Q: The target is the excinuclease ATPase subunit from Campylobacter, possibly just one domain of it.

Target: MKRILAVLLLICSFSAAKDEFYEHDIASALESKFAKKYLLKDISLQFSKQTDEELEPVKSQRRSNKYRAVEEDSFGDAVKDPRENNYKESCEYVFVKVLVDLQTAAKNAGKNSVVNIQGNFKDKLLDSKDKFQCVVGNMATAVALKANLK

Starting minibinder, 93 residues: DEALEQAVKAFVAEMFDVDDDVELEVEVLDDGTILVYASNGERFVADQDGDIFMFDEDGNVKQYYDFDEQTSYEVEPGEKVSPYADYYWNLFQ

Co-folded model of the target and the binder:
Amino acid sequence: MKRILAVLLLICSFSAAKDEFYEHDIASALESKFAKKYLLKDISLQFSKQTDEELEPVKSQRRSNKYRAVEEDSFGDAVKDPRENNYKESCEYVFVKVLVDLQTAAKNAGKNSVVNIQGNFKDKLLDSKDKFQCVVGNMATAVALKANLK
Amino acid sequence: DEALEQAVKAFVAEMFDVDDDVELEVEVLDDGTILVYASNGERFVADQDGDIFMFDEDGNVKQYYDFDEQTSYEVEPGEKVSPYADYYWNLFQ
């Protein structure tokens, strides 16, 4: 099987790498095709810190090379360029996958909700009801979240 | 193949957030399995399915790249990501 070769071909963008930090709308991500496909329906999500109640902590982070490619026509013109909207699709994908990690932890712990969801990439806190942080590097899009199980 | 080895190094470094001062060395086995040796003691295996295992110095899988999901994540203590993890760790012996 040539899966490893396919992965290596996807890293053709060796430009000088700086992480770019974007904020995207949580509401848009929750309405995305990824949310419809992956989110657990029986574990509720509550964004931003709302309580100081002592609850079981949880965190998760992911990096992905999916939904990052420029799509071109036969003349080399871009048909779809993720950079034009700050990697919105890739960011929403990774964000949803991290939310599922938190929901799965809640389910495995016998809990019904994930609360106080905050961004936590490399110890940089983002406390927002409306936005999530997405980090875009040369090859990967990353999201890191922390929360509590309830 | 030097081009393959450089591509593997770049991919592993970014997908597993390997620090810039860590040197990576690559060994490609006859069956296409790829071993990666990090100067900080971490070890990686890329298998023929495209999944990548990051092992700590004790042989625990700490991070995992799932080819089908095209994502990498931190493995929880006690979590099993593959029945083949011990086999892959033993390739470094």

How does this design sit?

A: On the binder's first helix, Phe11 lies against target Ile11, Asn65 and Met139, and Glu14 hydrogen-bonds to the target loop from Asn138 to Ala140. The binder's sixth strand pairs, backbone to backbone, with target Arg63 and Asn65. All structures and binding outcomes here are computed, with no experiment behind them.

Q: Round 1 makes F11W and E14Y, at those two helix positions. Might the variant be expected to bind more poorly?

A: Yes, far poorer binding is expected, and no reliable pose emerges. The larger rings may crowd the target loop, though their effects can't be separated.

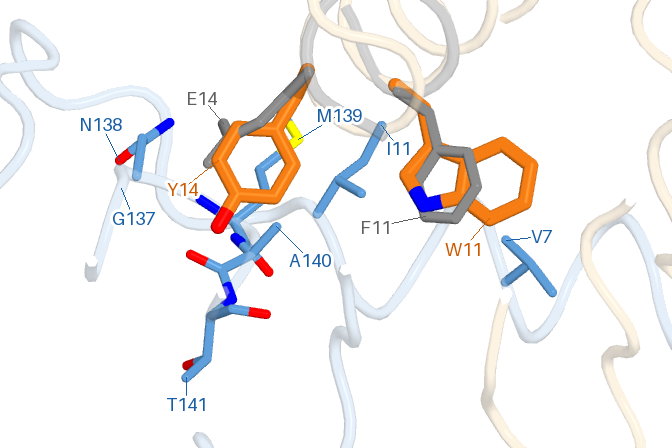
F11W and E14Y laid onto the earlier pose near target Ile11 and Met139, with old side chains gray, new ones orange and target residues blue. Here and below, any dashes link polar atoms that lie close in one sampled model; a bond that most other predictions lack is treated as absent in the text.

Q: Round 2 pairs E14Q with D17E. The binder's loop residue Asp17 forms salt bridges with target Arg63 and Lys122. Is this a tighter or looser binder than the running best?

A: Much looser, by prediction, with no dependable placement. Glutamate keeps aspartate's charge, but its extra length may misalign those bridges. Neither mutation is isolated here.

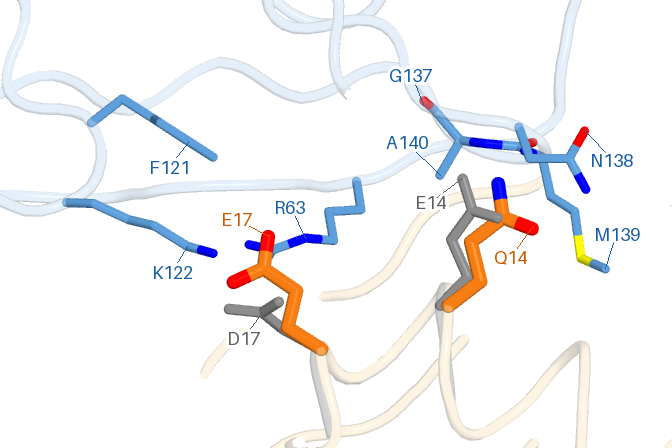
E14Q and D17E laid onto the earlier pose, with target Arg63, Lys122 and Gly137 to Ala140.

Q: Round 3 makes Q48E in a binder loop, where Gln48 grazes target Met1 and Arg3. Which describes it better, stronger or weaker?

A: A stronger predicted binder, and the new running best. Glu48 only brushes target Lys2 and Arg3, whose positive charges may attract it in this pose. Elsewhere, binder Ala10 now meets target Met139, binder Met15 meets target Asn65, and binder Thr71 hydrogen-bonds to the backbone of target Arg63.

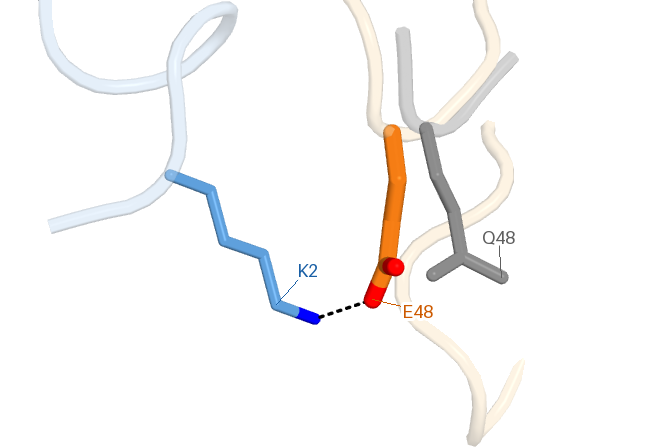
Q48E beside target Lys2.

Q: Round 4 combines E14Q, facing the target loop, with S72Y. Binder Ser72 pairs its backbone with target Arg63. Is binding lower or higher?

A: Far lower in the prediction, and the pose is uncertain. Tyrosine's bulk might disturb the strand pairing, although Glu14 changes too.

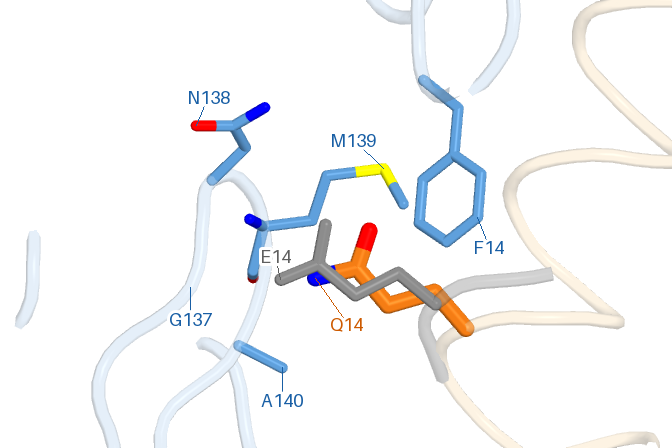
E14Q with target Phe14 and Gly137 to Ala140.

Q: Round 5 makes A7M and A10V in the first helix, F67Y in a loop and Y73W in the sixth strand. The old residues touch target Leu8, Met139, Arg3 with Val7, and Arg62, respectively. Might binding be poorer?

A: Yes, poorer binding is expected. Those contacts persist, and binder Met7 also reaches target Leu9 and Cys12, but binder Thr71 loses its hydrogen bond to target Arg63. The added bulk may shift the strand.

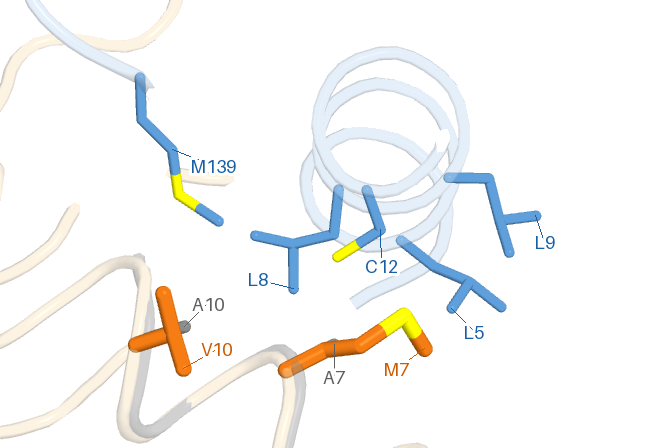
A7M and A10V with target Leu8, Leu9, Cys12 and Met139.

Q: Round 6 joins Q70K to S72Y in the paired strand. Binder Gln70 bonds through its backbone to target Ser64 and Asn65 and rests against target Lys66. Tighter or looser?

A: Much looser, as modelled, with no trustworthy pose. Lysine beside target Lys66 could be repelled, and the tyrosine may contribute.

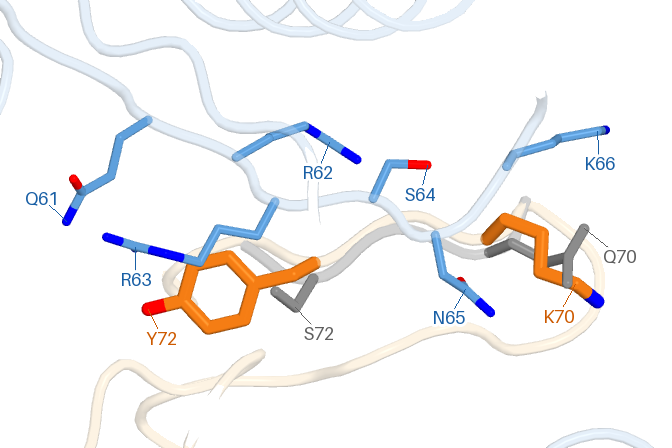
Q70K and S72Y laid onto the earlier pose along target Gln61 to Lys66.

Q: Round 7 makes D49Y and Y65T. The binder's loop residue Asp49 grazes target Arg3, while its fifth-strand Tyr65 hydrogen-bonds to target Asn65. Stronger or weaker?

A: A far weaker predicted binder, with its placement unresolved. Threonine is probably too short for that hydrogen bond, but losing a negative charge near target Arg3 could also matter.

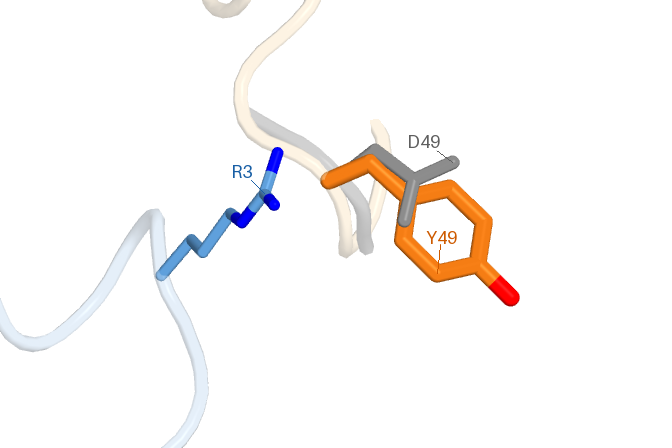
D49Y laid onto the earlier pose beside target Arg3.

Q: Round 8 makes D49E at that loop position, plus F11A, where binder Phe11 meets target Ile11, Asn65 and Met139. Is binding lower or higher?

A: Computed binding is far lower, with no clear pose. Removing the ring likely leaves a hollow in the interface, though D49E can't be cleared.

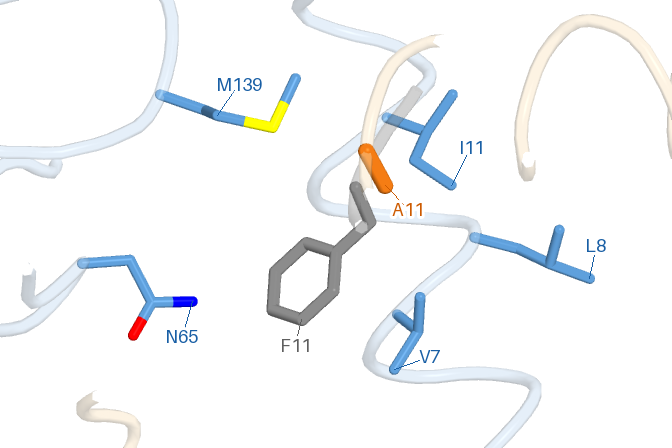
F11A with target Val7, Leu8, Ile11, Asn65 and Met139.

Q: Round 9 is E14F alone, replacing the glutamate that bonds to the backbone of target Asn138, Met139 and Ala140. Might it bind more poorly?

A: Yes, far poorer binding is expected, and no convincing pose remains. Phenylalanine's side chain can't make those hydrogen bonds and is probably too bulky for the loop.

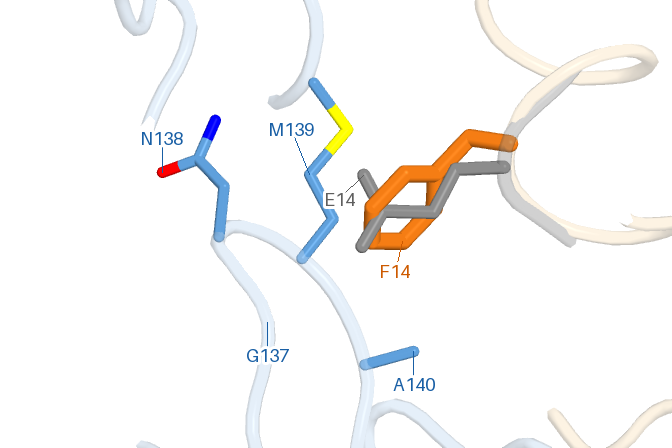
E14F with target Gly137 to Ala140.

Q: Round 10 makes A10P and E48M. Binder Ala10 touches target Met139, and binder Glu48 skims target Lys2 and Arg3. Tighter or looser than the running best?

A: Looser, by prediction. Pro10 keeps its contact, while Met48 has no lasting one. Binder Thr71 trades its bond to target Arg63 for one to target Arg62 and touches target Tyr93. Proline may strain the helix, but its share isn't isolated.

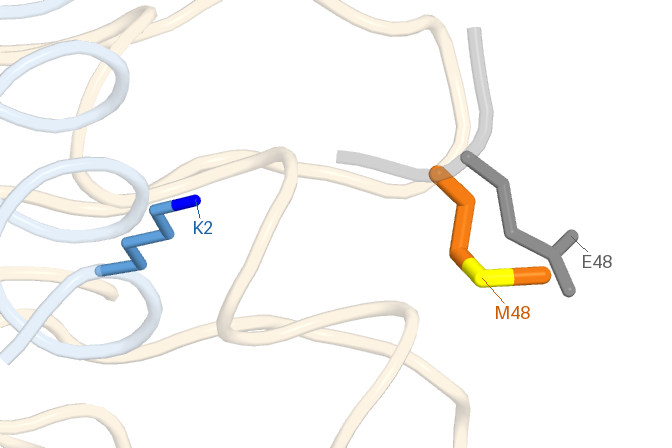
E48M beside target Lys2.

Q: Round 11 pairs Q70K, beside target Lys66, with Y73W, where binder Tyr73 leans on target Arg62. Stronger or weaker?

A: Far weaker as modelled, without a reliable pose. Q70K has now fared badly with different partners, which fits charge repulsion without proving it.

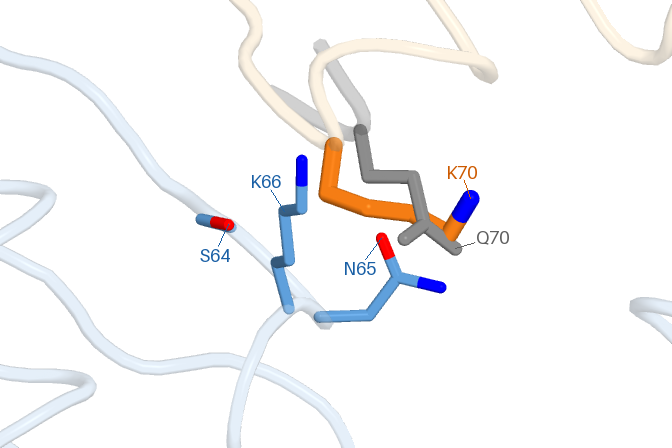
Q70K laid onto the earlier pose by target Ser64, Asn65 and Lys66.

Q: Round 12 makes F67M and E74F. Binder Phe67 lies against target Arg3 and Val7, and Glu74 in the binder's sixth strand hydrogen-bonds to target Gln61. Is binding lower or higher?

A: Higher in the prediction, so both join Q48E in the running best. Met67 keeps the same neighbours, and Phe74 rests against target Gln61. Binder Ala10 leaves target Met139, and binder Met15 leaves target Asn65 and Ala140. Flexible methionine may fit better, or the ring may cover the glutamine well; either could account for the gain.

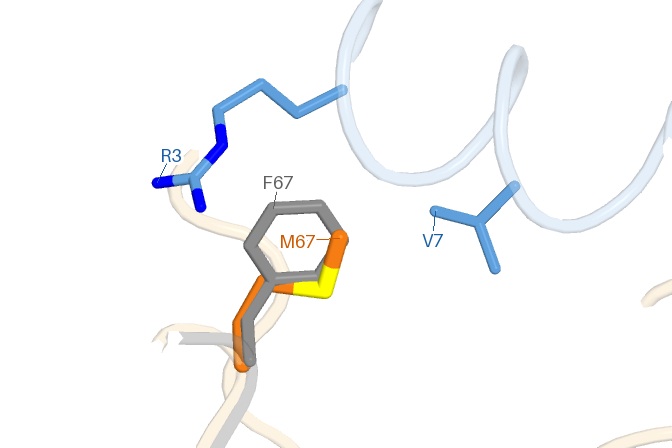
F67M with target Arg3 and Val7.

Q: Round 13 makes F11N, I52V, Q70K and S72I. Binder Phe11 now touches target Leu8 too, Ile52 in the binder's fourth strand touches target Ile4, and the other two make the strand pairing. Might binding be poorer?

A: Yes, far poorer binding is expected, with no credible placement. Losing the hydrophobic ring and disturbing the strand are both plausible causes.

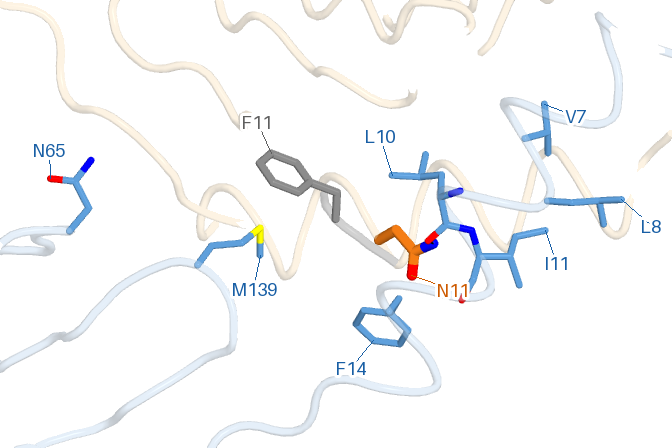
F11N with target residues including Leu8, Ile11, Asn65 and Met139.

Q: Round 14 makes Y64K in the fifth strand, E76K and P77E in a loop, and A85L in the second helix. None of the old residues touches the target consistently. Tighter or looser?

A: Tighter, by prediction, and all four enter the running best. Binder Lys76 just brushes target Thr104, and the others make no stable contact. The contacts don't explain this gain.

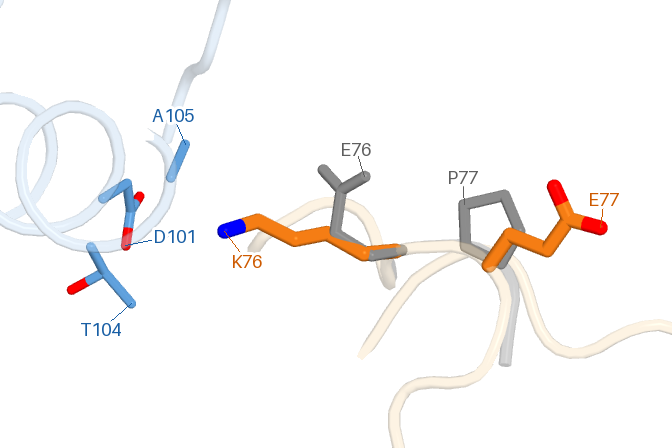
E76K and P77E with target Asp101, Thr104 and Ala105.

Q: Round 15 is E14Q alone. Binder Glu14 still bonds to the backbone of target Asn138, Met139 and Ala140. Stronger or weaker?

A: Neither; predicted binding is about equal, and Glu14 stays. Gln14 keeps the bonds to target Met139 and Ala140. Binder Met15 regains target Ala140, and binder Ser72 adds a bond to target Arg63's backbone. Shape and hydrogen bonding seem to matter more here than charge. That casts suspicion on D17E and S72Y in rounds 2 and 4, though the surrounding design differed.

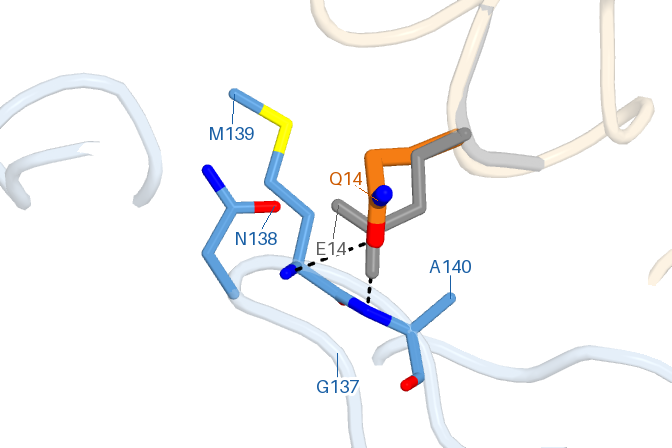
E14Q with target Gly137 to Ala140, the old binder laid onto the new pose.

Q: Round 16 makes F11Y, E14F, D17T and K76R. On the target, the old residues meet Asn65 and Met139, the Asn138 loop, Arg63 and Lys122, and, faintly, Thr104, respectively. Is binding lower or higher?

A: Far lower as computed, with no dependable pose. E14F alone was enough for such a drop earlier, and threonine can't replace aspartate's salt bridges.

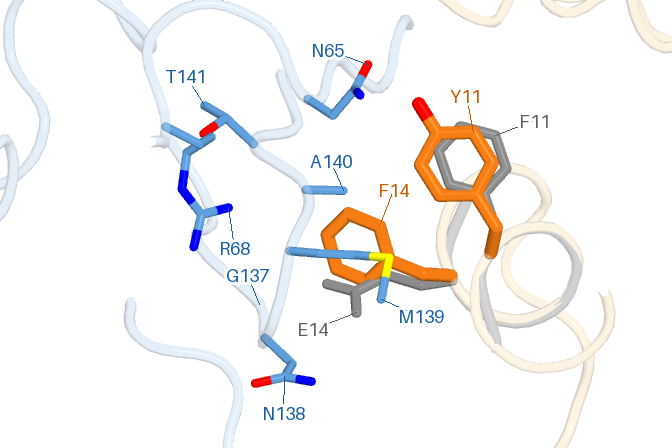
E14F and F11Y laid onto the earlier pose, with target Asn65, Arg68 and Gly137 to Thr141.

Q: Round 17 makes D68T and F74Y. The binder's loop residue Asp68 grazes target Lys66, and its Phe74 rests on target Gln61. Might this bind more poorly?

A: No; binding is expected to be similar, and neither is kept. Thr68 has no persistent contact, while Tyr74 still meets target Gln61, suggesting either ring serves.

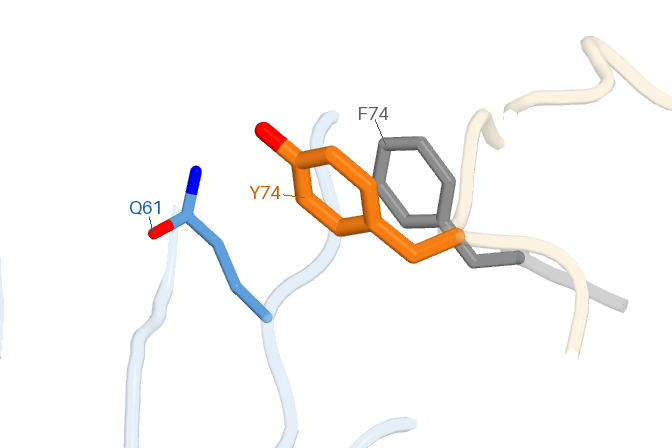
F74Y beside target Gln61.

Q: Round 18 makes E48Q, restoring the starting residue. Binder Glu48 no longer touches the target consistently. Tighter or looser?

A: Neither; predicted affinity roughly matches the running best, which keeps Glu48. Gln48 makes no stable contact either, so glutamate's earlier advantage seems to depend on the surrounding design.

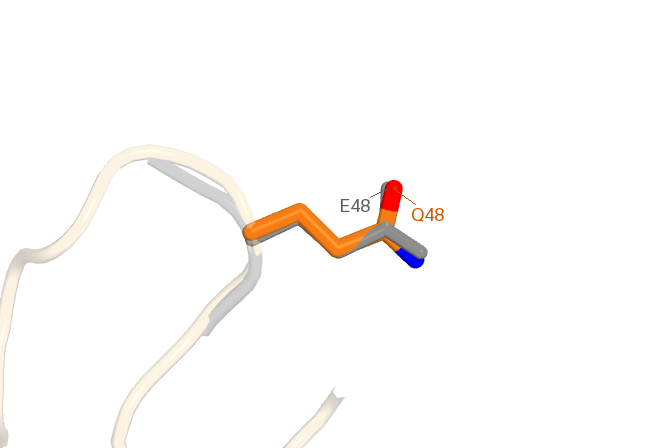
E48Q, with no target residue close enough to be drawn.

Q: Which design is best overall?

A: The one from round 14, carrying Q48E, Y64K, F67M, E74F, E76K, P77E and A85L. It is predicted to bind far better than the start, and its interface is modelled with confidence.

Final design: DEALEQAVKAFVAEMFDVDDDVELEVEVLDDGTILVYASNGERFVADEDGDIFMFDEDGNVKQKYDMDEQTSYFVKEGEKVSPYLDYYWNLFQ

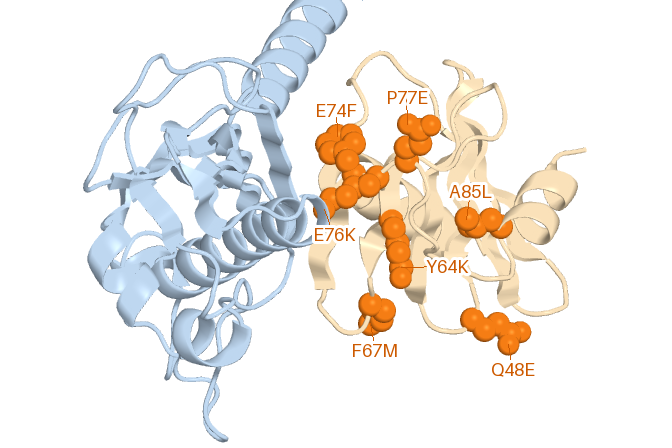
The final complex, with the target pale blue, the binder pale orange and side chains that differ from the start as orange spheres.

Q: What does this target want from a binder?

A: The predictions favor keeping the helix and strand that carry the interface. On the helix, they favor hydrophobic Phe11 against target Asn65 and Met139, and glutamate or glutamine at position 14 to hydrogen-bond with the target loop's backbone. Along the strand, binder Gln70 and Ser72 hold the backbone pairing, Thr71 bonds to target Arg63, Tyr73 lies on target Arg62, and phenylalanine or tyrosine at 74 suits target Gln61.

Around these, the favored design keeps Tyr65 bonded to target Asn65 and sets acids against the target's positive charges: binder Asp17 with target Arg63 and Lys122, and binder Glu69, never varied, with target Arg62 and Lys97.

The predictions most clearly disfavor an aromatic ring at binder position 14. On evidence from combined mutations only, they also argue against replacing Phe11, Asp17 or Tyr65, and against proline at 10, lysine at 70 or bulk at 72. The predicted gains come from the edges of the interface and beyond, with its core left intact.